Engineer: Which surface of large ribosomal subunit protein uL18 does this antibody Fv cover?

The target sequence is: MISKPDKNKIRQKRHRRVRGKLSGTADRPRLNIFRSNTGIYAQVIDDVAGVTLASASTLDKEVSKGTKTEQAVVVGKLVAERAVAKGISEVVFDRGGYLYHGRVKALADAARENGLKF

The starting design is: VH: QVQLQQSGPRLVRPSQTLSLTCAISGDSITNRVVNWSWIRQSPSRGLEWLGRTYYSASWDNDYAVSVKSRITVNPDTSRNQFTLQLNSVTPEDTALYYCARPDNSPRIPAPQAFAYWGQGTLVTVSS VL: QSALTQPASVSGSPGQSITISCTGTSSDGGKLYSVNWYQQHPDKAPKVLLYEANKRPSGVSSRFSGSKSGNTASLTISGLQAEDQADYHCSSGNYRPFGVFGGGTKLTVL

Co-folded model of the target and the binder:
Amino acid sequence: MISKPDKNKIRQKRHRRVRGKLSGTADRPRLNIFRSNTGIYAQVIDDVAGVTLASASTLDKEVSKGTKTEQAVVVGKLVAERAVAKGISEVVFDRGGYLYHGRVKALADAARENGLKF
Amino acid sequence: QVQLQQSGPRLVRPSQTLSLTCAISGDSITNRVVNWSWIRQSPSRGLEWLGRTYYSASWDNDYAVSVKSRITVNPDTSRNQFTLQLNSVTPEDTALYYCARPDNSPRIPAPQAFAYWGQGTLVTVSS
Amino acid sequence: QSALTQPASVSGSPGQSITISCTGTSSDGGKLYSVNWYQQHPDKAPKVLLYEANKRPSGVSSRFSGSKSGNTASLTISGLQAEDQADYHCSSGNYRPFGVFGGGTKLTVL
């Protein structure tokens, strides 16, 4: 168990590099995905103003029990609905340094199905 | 079927407050995927979005810069309606006023494409 | 104040094709995002013709088509018919700006 690379530190390093090239603005906010040990989080961010415009996570009461993938689908739907209510349709996608499969893909696909374009 | 029914006075004197109501049927004002907007139309300016109210995680508002200092849009959940108040009106506020809502369903999945409109209220601002 | 520029009027004869442009300014308020087109007959509220520049809602004739290139969107009406005589509006926006309309175009069918 000792000496295993910390996957979160590796992911955070990759994410910081991507952030250097991606910036959300009021006219095209950034959809960011973040995984923790206990859940998955999505945010729509205006980086210029430093404001989170919409967010959702597995901590939301609307996210019921289910597989981690099923929960990611609900989180993607919720964040899209909350962004869409503000008139947001176009975003810049930031997968948070994670590979595009599994829960990240499920969340992103659900967000697209519920009105976000990226 | 979603319908938007407007009411309010058609004549308002300069410096007074223009007040309009939009009653909603076939939908709830707490619909989480839409916004409830006021849009006006005049020959000189065409269509002009004025402001909106919407419920996402909480109630919020957004207003056009041109009227931001004078406008209020309020939801009334008990009556399933929303209102426009425009303070300190001048003759330049004379216009045809609409309430409107996007479809934002698979039919028209575009949060800025207003598919439902009230019947319109021509408001004249004069002495 | 319209941040989107449309021609004030266009005309065409039955059977022809016509195109109406919608151009954003290079400044922040006139940038094109998701573009919508509306048709408005006299004494009627606007009706959505196209969304996302080129997509038609069900029930809208395939004679209406759209495109977007750079900061200009276009609405094309093919096989022009008398009932196409109306005002046409473009709109654009996202979070901010939101709800930006063009000045409108009056189409006359000759």

Analyst: It covers the end of a helix, the loop that follows, and neighbouring loops and strands. These structures and outcomes all come from computational prediction, with no assay behind them. Binder residues carry HC or LC for heavy or light chain, unlabelled residues belong to the target, and numbering is sequential along each chain. Each design is made from, and compared with, the best so far, called the reference.

Engineer: HC S56 rests against R82, while HC D103 has no stable target contact. Does HC S56T/D103G improve or worsen binding?

Analyst: It improves predicted binding and becomes the reference. HC T56 still meets R82, HC G103 makes no stable contact, and HC Y54 loses its contact with A85. The contacts don't explain the gain, and neither mutation can take sole credit.

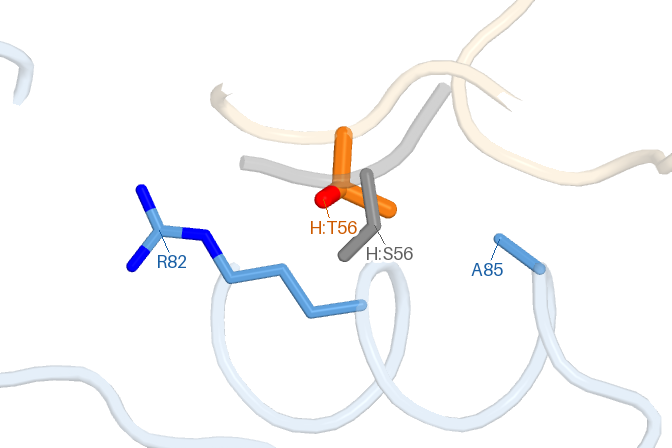
HC S56T is shown near R82 and A85, with the old side chain gray, the new one orange and target residues blue. Only one of the repeated predictions is pictured each time, with dashes for its possible hydrogen bonds; the text counts only contacts that most of the models share.

Engineer: HC Y54 lies against K86, and LC Y33 against D27. Does HC Y54K/LC Y33T favour binding or disfavour it?

Analyst: The prediction strongly disfavours it, with no reliable placement of the antibody. A lysine near K86 may be repelled, and two aromatic rings are gone, but these effects can't be separated.

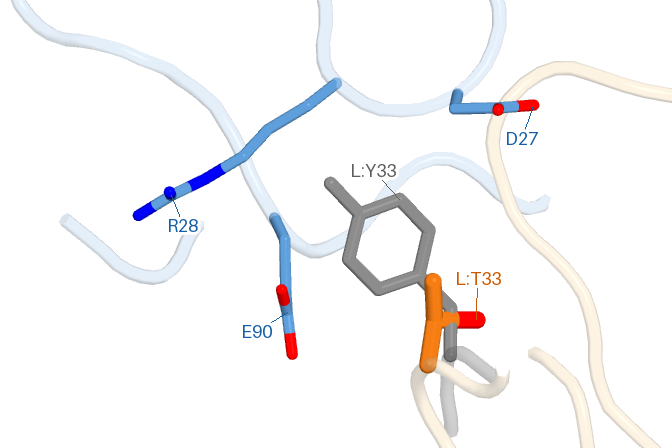
LC Y33T is overlaid on the reference pose beside D27, R28 and E90.

Engineer: HC N104 only grazes V84. Is complex formation favoured or disfavoured by HC N104P?

Analyst: Favoured in the model, so the mutation is kept. HC P104 now sits against V84. Its nonpolar ring probably suits valine better than an amide does, and may also stiffen the binder's loop.

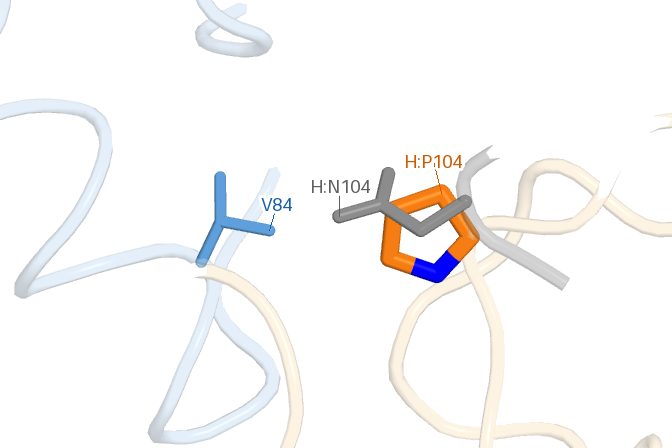
HC N104P is shown with V84.

Engineer: HC R32 forms salt bridges with E62 and E81. Can you tell me whether HC R32Y improves or worsens binding?

Analyst: It worsens predicted binding. Tyrosine still leans on E81, but both salt bridges disappear, suggesting that this acidic patch wants a positive charge.

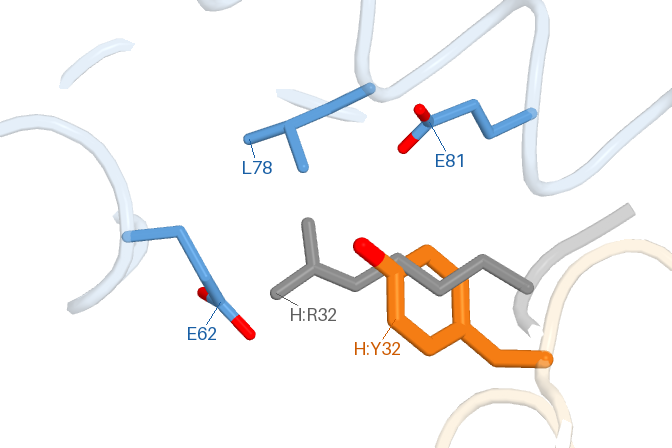
HC R32Y is shown with E62, L78 and E81.

Engineer: HC T56 contacts R82. Does HC T56A favour binding or disfavour it?

Analyst: It favours computed binding, and this becomes the reference. HC A56 keeps the contact, and HC A57 joins it against R82. A small side chain may let the loop settle closer to the helix.

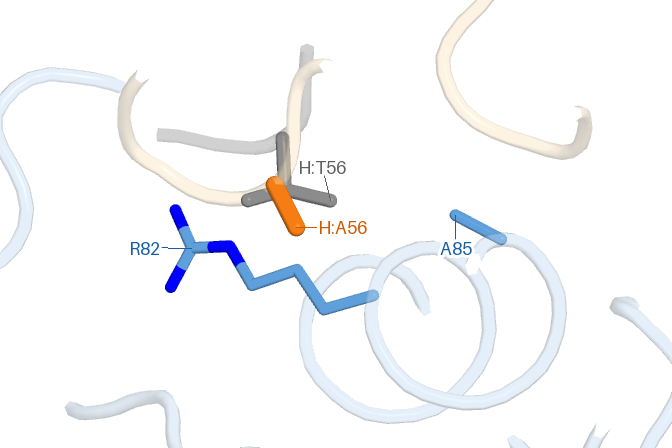
HC T56A appears beside R82 and A85.

Engineer: HC Y54 still rests on K86. Is complex formation favoured or disfavoured by HC Y54F?

Analyst: Neither; the prediction is about the same, so tyrosine stays. Phenylalanine also meets K86, which suggests the hydroxyl adds little.

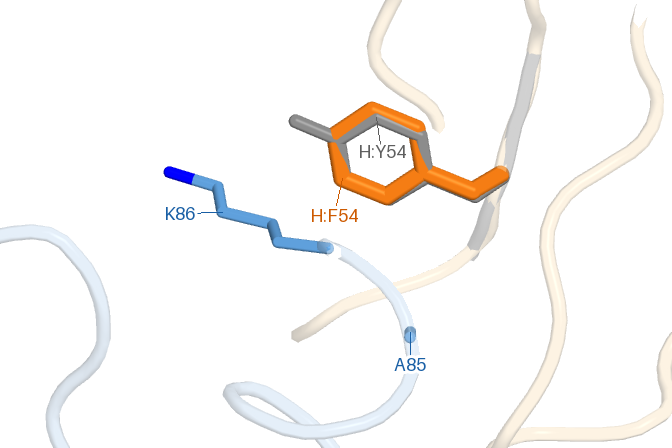
HC Y54F appears beside A85 and K86.

Engineer: In this reference, HC R32 lies along E81 and forms a salt bridge with it. Does HC R32S improve or worsen binding?

Analyst: It greatly worsens predicted binding. Serine only brushes E81, R82 and A85, probably lacking both the reach and the charge needed. A new salt bridge between LC K31 and D27 doesn't compensate.

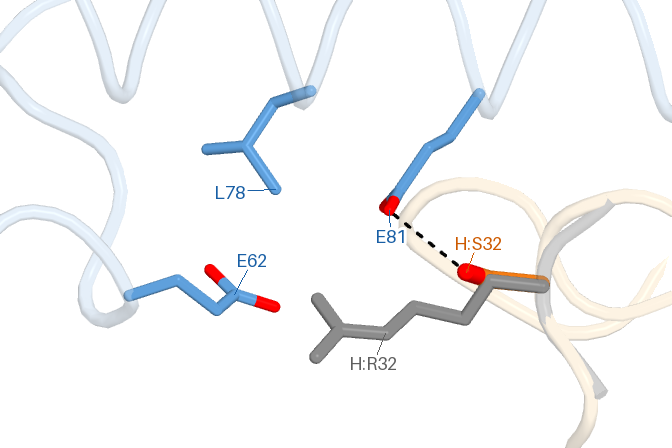
HC R32S is drawn with E62, L78 and E81.

Engineer: Starting from that same pairing with E81, does HC R32Y favour or disfavour binding now that HC A56 is present?

Analyst: The model disfavours it here too. Tyrosine just skims E81 and A85, and HC A57 loses R82. Every replacement of this arginine removes its charge, the likely common cost.

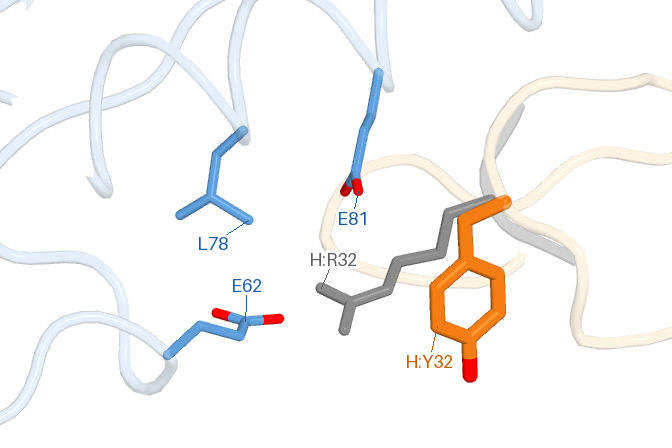
HC R32Y is drawn near E62, L78 and E81.

Engineer: HC P111 sits against G87 and S89. Is complex formation favoured or disfavoured by HC P111I?

Analyst: Neither, by the prediction, so proline stays. Isoleucine keeps those partners and adds V84 and I88, while HC Y54 gains A85 and LC Y95 gains K86. However, HC P104 loses its packing with V84, as does HC Q112 with G87, so the changes may cancel.

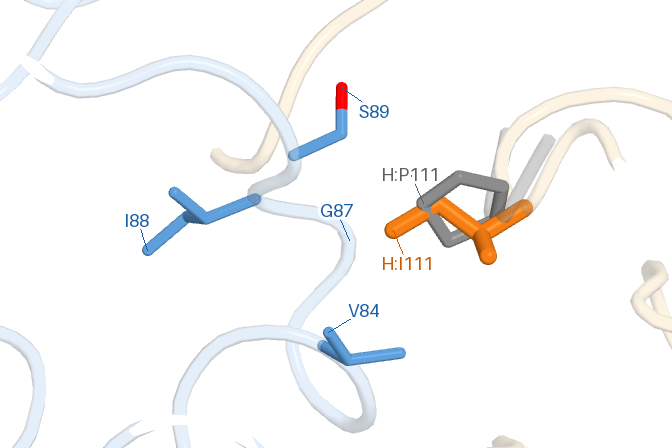
HC P111I is shown among V84, G87, I88 and S89.

Engineer: HC Y54 touches K86, while LC Y95 nestles among A26, D46, L53 and I88 and hydrogen-bonds to D46. Does HC Y54N/LC Y95V improve or worsen binding?

Analyst: Predicted binding is far worse, and no dependable arrangement emerges. Losing either ring could be responsible; this pair can't tell us which.

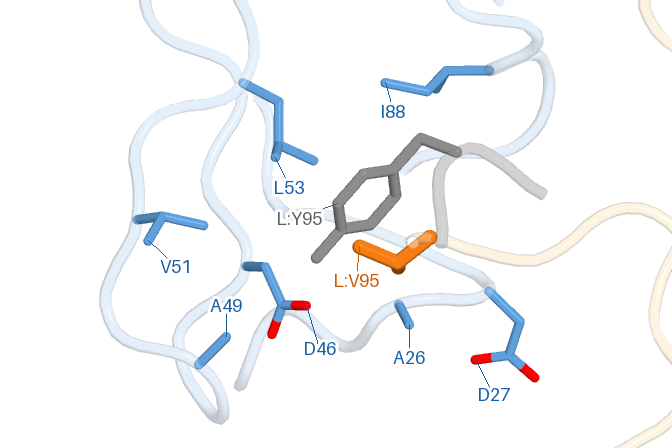
LC Y95V is overlaid on the reference pose near A26, D46, L53 and I88.

Engineer: Take that same tyrosine, bonded to D46. Does LC Y95V alone favour binding or disfavour it?

Analyst: It strongly disfavours modelled binding. Valine finds no lasting contact, the antibody shifts, and HC R32 loses its packing against E81. This mutation suffices for a large loss, suggesting that the tyrosine anchors the complex.

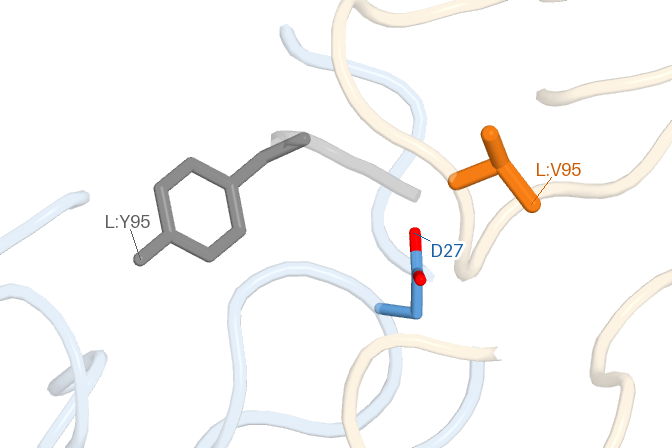
LC Y95V is shown near D27, with the reference binder overlaid on the new pose.

Engineer: HC V33 contacts E81 and V84, and HC R52 lies against K86 and hydrogen-bonds to its backbone. Is complex formation favoured or disfavoured by HC V33H/R52Q?

Analyst: Heavily disfavoured in the prediction, which leaves the antibody's position uncertain. Histidine may crowd the helix, and glutamine may fall short of the backbone, but neither is tested alone.

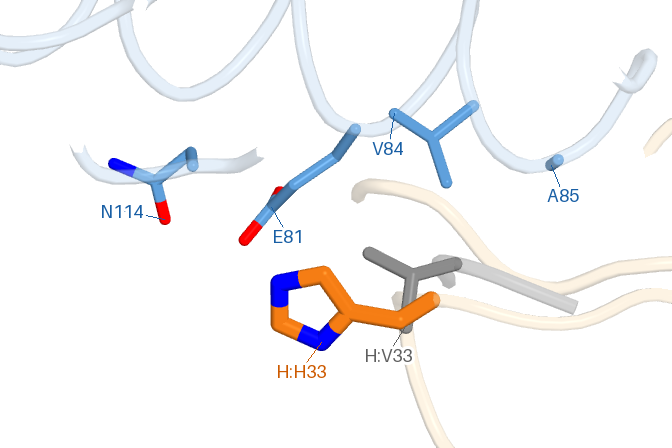
HC V33H appears with E81, V84, A85 and N114.

Engineer: HC N35 hydrogen-bonds to the backbone of A85, and LC R96 lightly brushes A26, D46 and A49. Does HC N35D/LC R96E improve or worsen binding?

Analyst: It sharply worsens expected binding, with no trustworthy pose to inspect. Aspartate can't donate asparagine's hydrogen bond, and glutamate may repel D46. Either or both could matter.

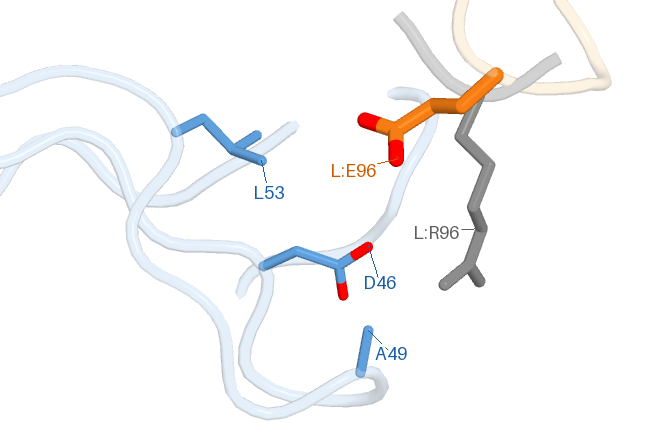
LC R96E is overlaid on the reference pose beside D46, A49 and L53.

Engineer: HC Y54 meets K86, and HC A56 meets R82. Does HC Y54Q/A56Y favour binding or disfavour it?

Analyst: The model strongly disfavours it. HC Q54 hydrogen-bonds to the backbone of A85, and HC Y56 spreads over R82, A85 and K86. The antibody shifts and gains contacts elsewhere, but HC R32 and HC V33 both lose E81. Moving the aromatic bulk may pull them off that site, though each mutation's share is unknown.

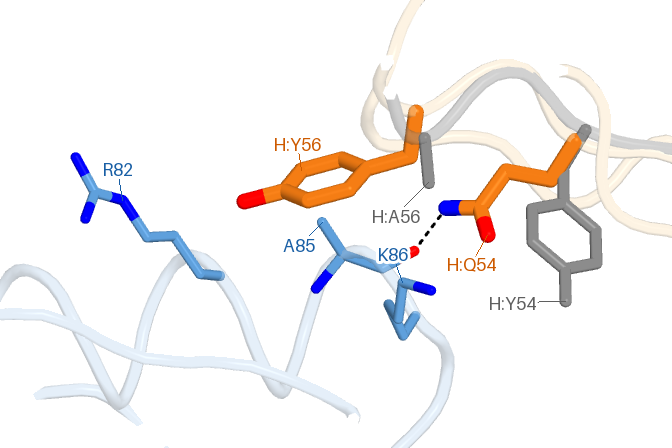
HC Y54Q/A56Y is shown with R82, A85 and K86, with the reference binder overlaid on the new pose.

Engineer: LC Y95 reaches A26, D46, L53 and I88. Is complex formation favoured or disfavoured by LC Y95I?

Analyst: Disfavoured, as computed. Isoleucine retains L53 and I88 but loses A26 and D46, including the hydrogen bond. Keeping some hydrophobic contact may explain why it costs less than valine.

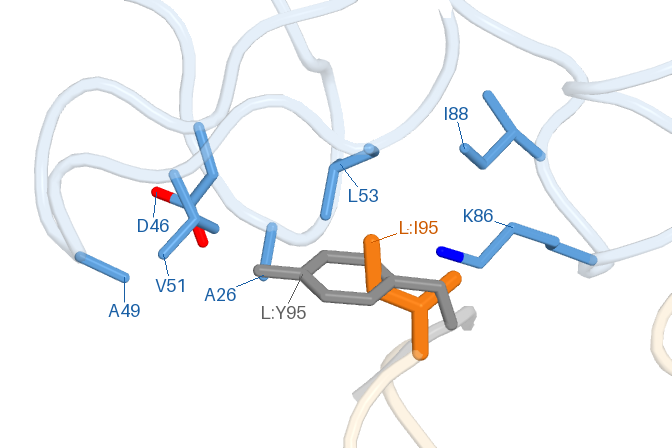
LC Y95I is drawn among A26, D46, L53 and I88.

Engineer: HC P111 rests on G87 and S89. Does HC P111Y improve or worsen binding?

Analyst: It worsens predicted binding. Tyrosine contacts V84 and G115 instead, and HC P104 loses V84. Isoleucine causes that last loss too without an overall penalty, so giving up G87 and S89 may be the difference.

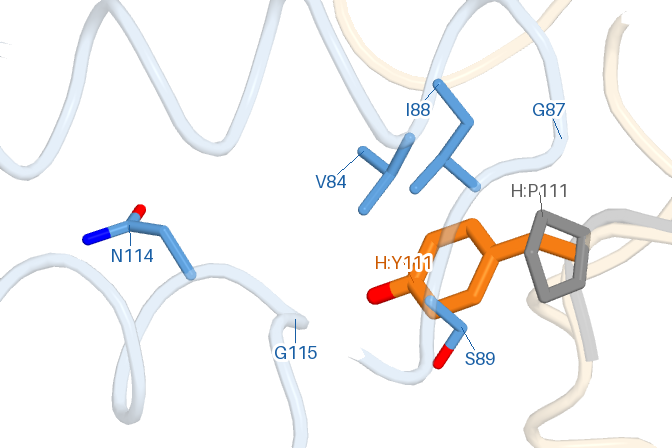
HC P111Y is drawn with V84, G87, S89 and G115.

Engineer: Which design ranks highest overall?

Analyst: The one carrying HC S56A/D103G/N104P relative to the start, which it far surpasses in predicted binding.

Its sequence is: VH: QVQLQQSGPRLVRPSQTLSLTCAISGDSITNRVVNWSWIRQSPSRGLEWLGRTYYAASWDNDYAVSVKSRITVNPDTSRNQFTLQLNSVTPEDTALYYCARPGPSPRIPAPQAFAYWGQGTLVTVSS VL: QSALTQPASVSGSPGQSITISCTGTSSDGGKLYSVNWYQQHPDKAPKVLLYEANKRPSGVSSRFSGSKSGNTASLTISGLQAEDQADYHCSSGNYRPFGVFGGGTKLTVL

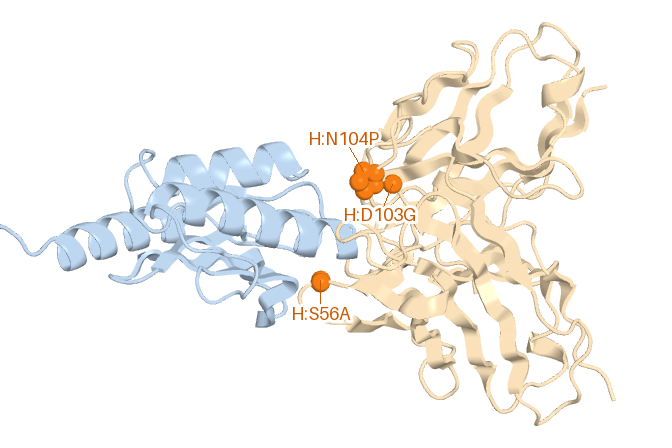
The whole complex shows the target in pale blue and the binder in pale orange, with the side chains changed by HC S56A/D103G/N104P as orange spheres.

Engineer: What does this target want from a binder?

Analyst: The predictions favour the long, positive HC R32 against E81, and LC Y95 spanning the hydrophobic L53 and I88 and the polar D46. Along the helix, they favour the small HC A56 against R82 and the nonpolar HC P104 against V84. Tyrosine or phenylalanine serves at HC position 54 beside K86, and proline or isoleucine at HC position 111 beside G87 and S89.

They argue against serine or tyrosine at HC position 32, shorter aliphatic side chains at LC position 95, and tyrosine at HC position 111. HC V33, HC N35, HC R52, LC Y33, LC R96 and the ring of HC Y54 also seem safest kept, although that evidence comes only from paired mutations.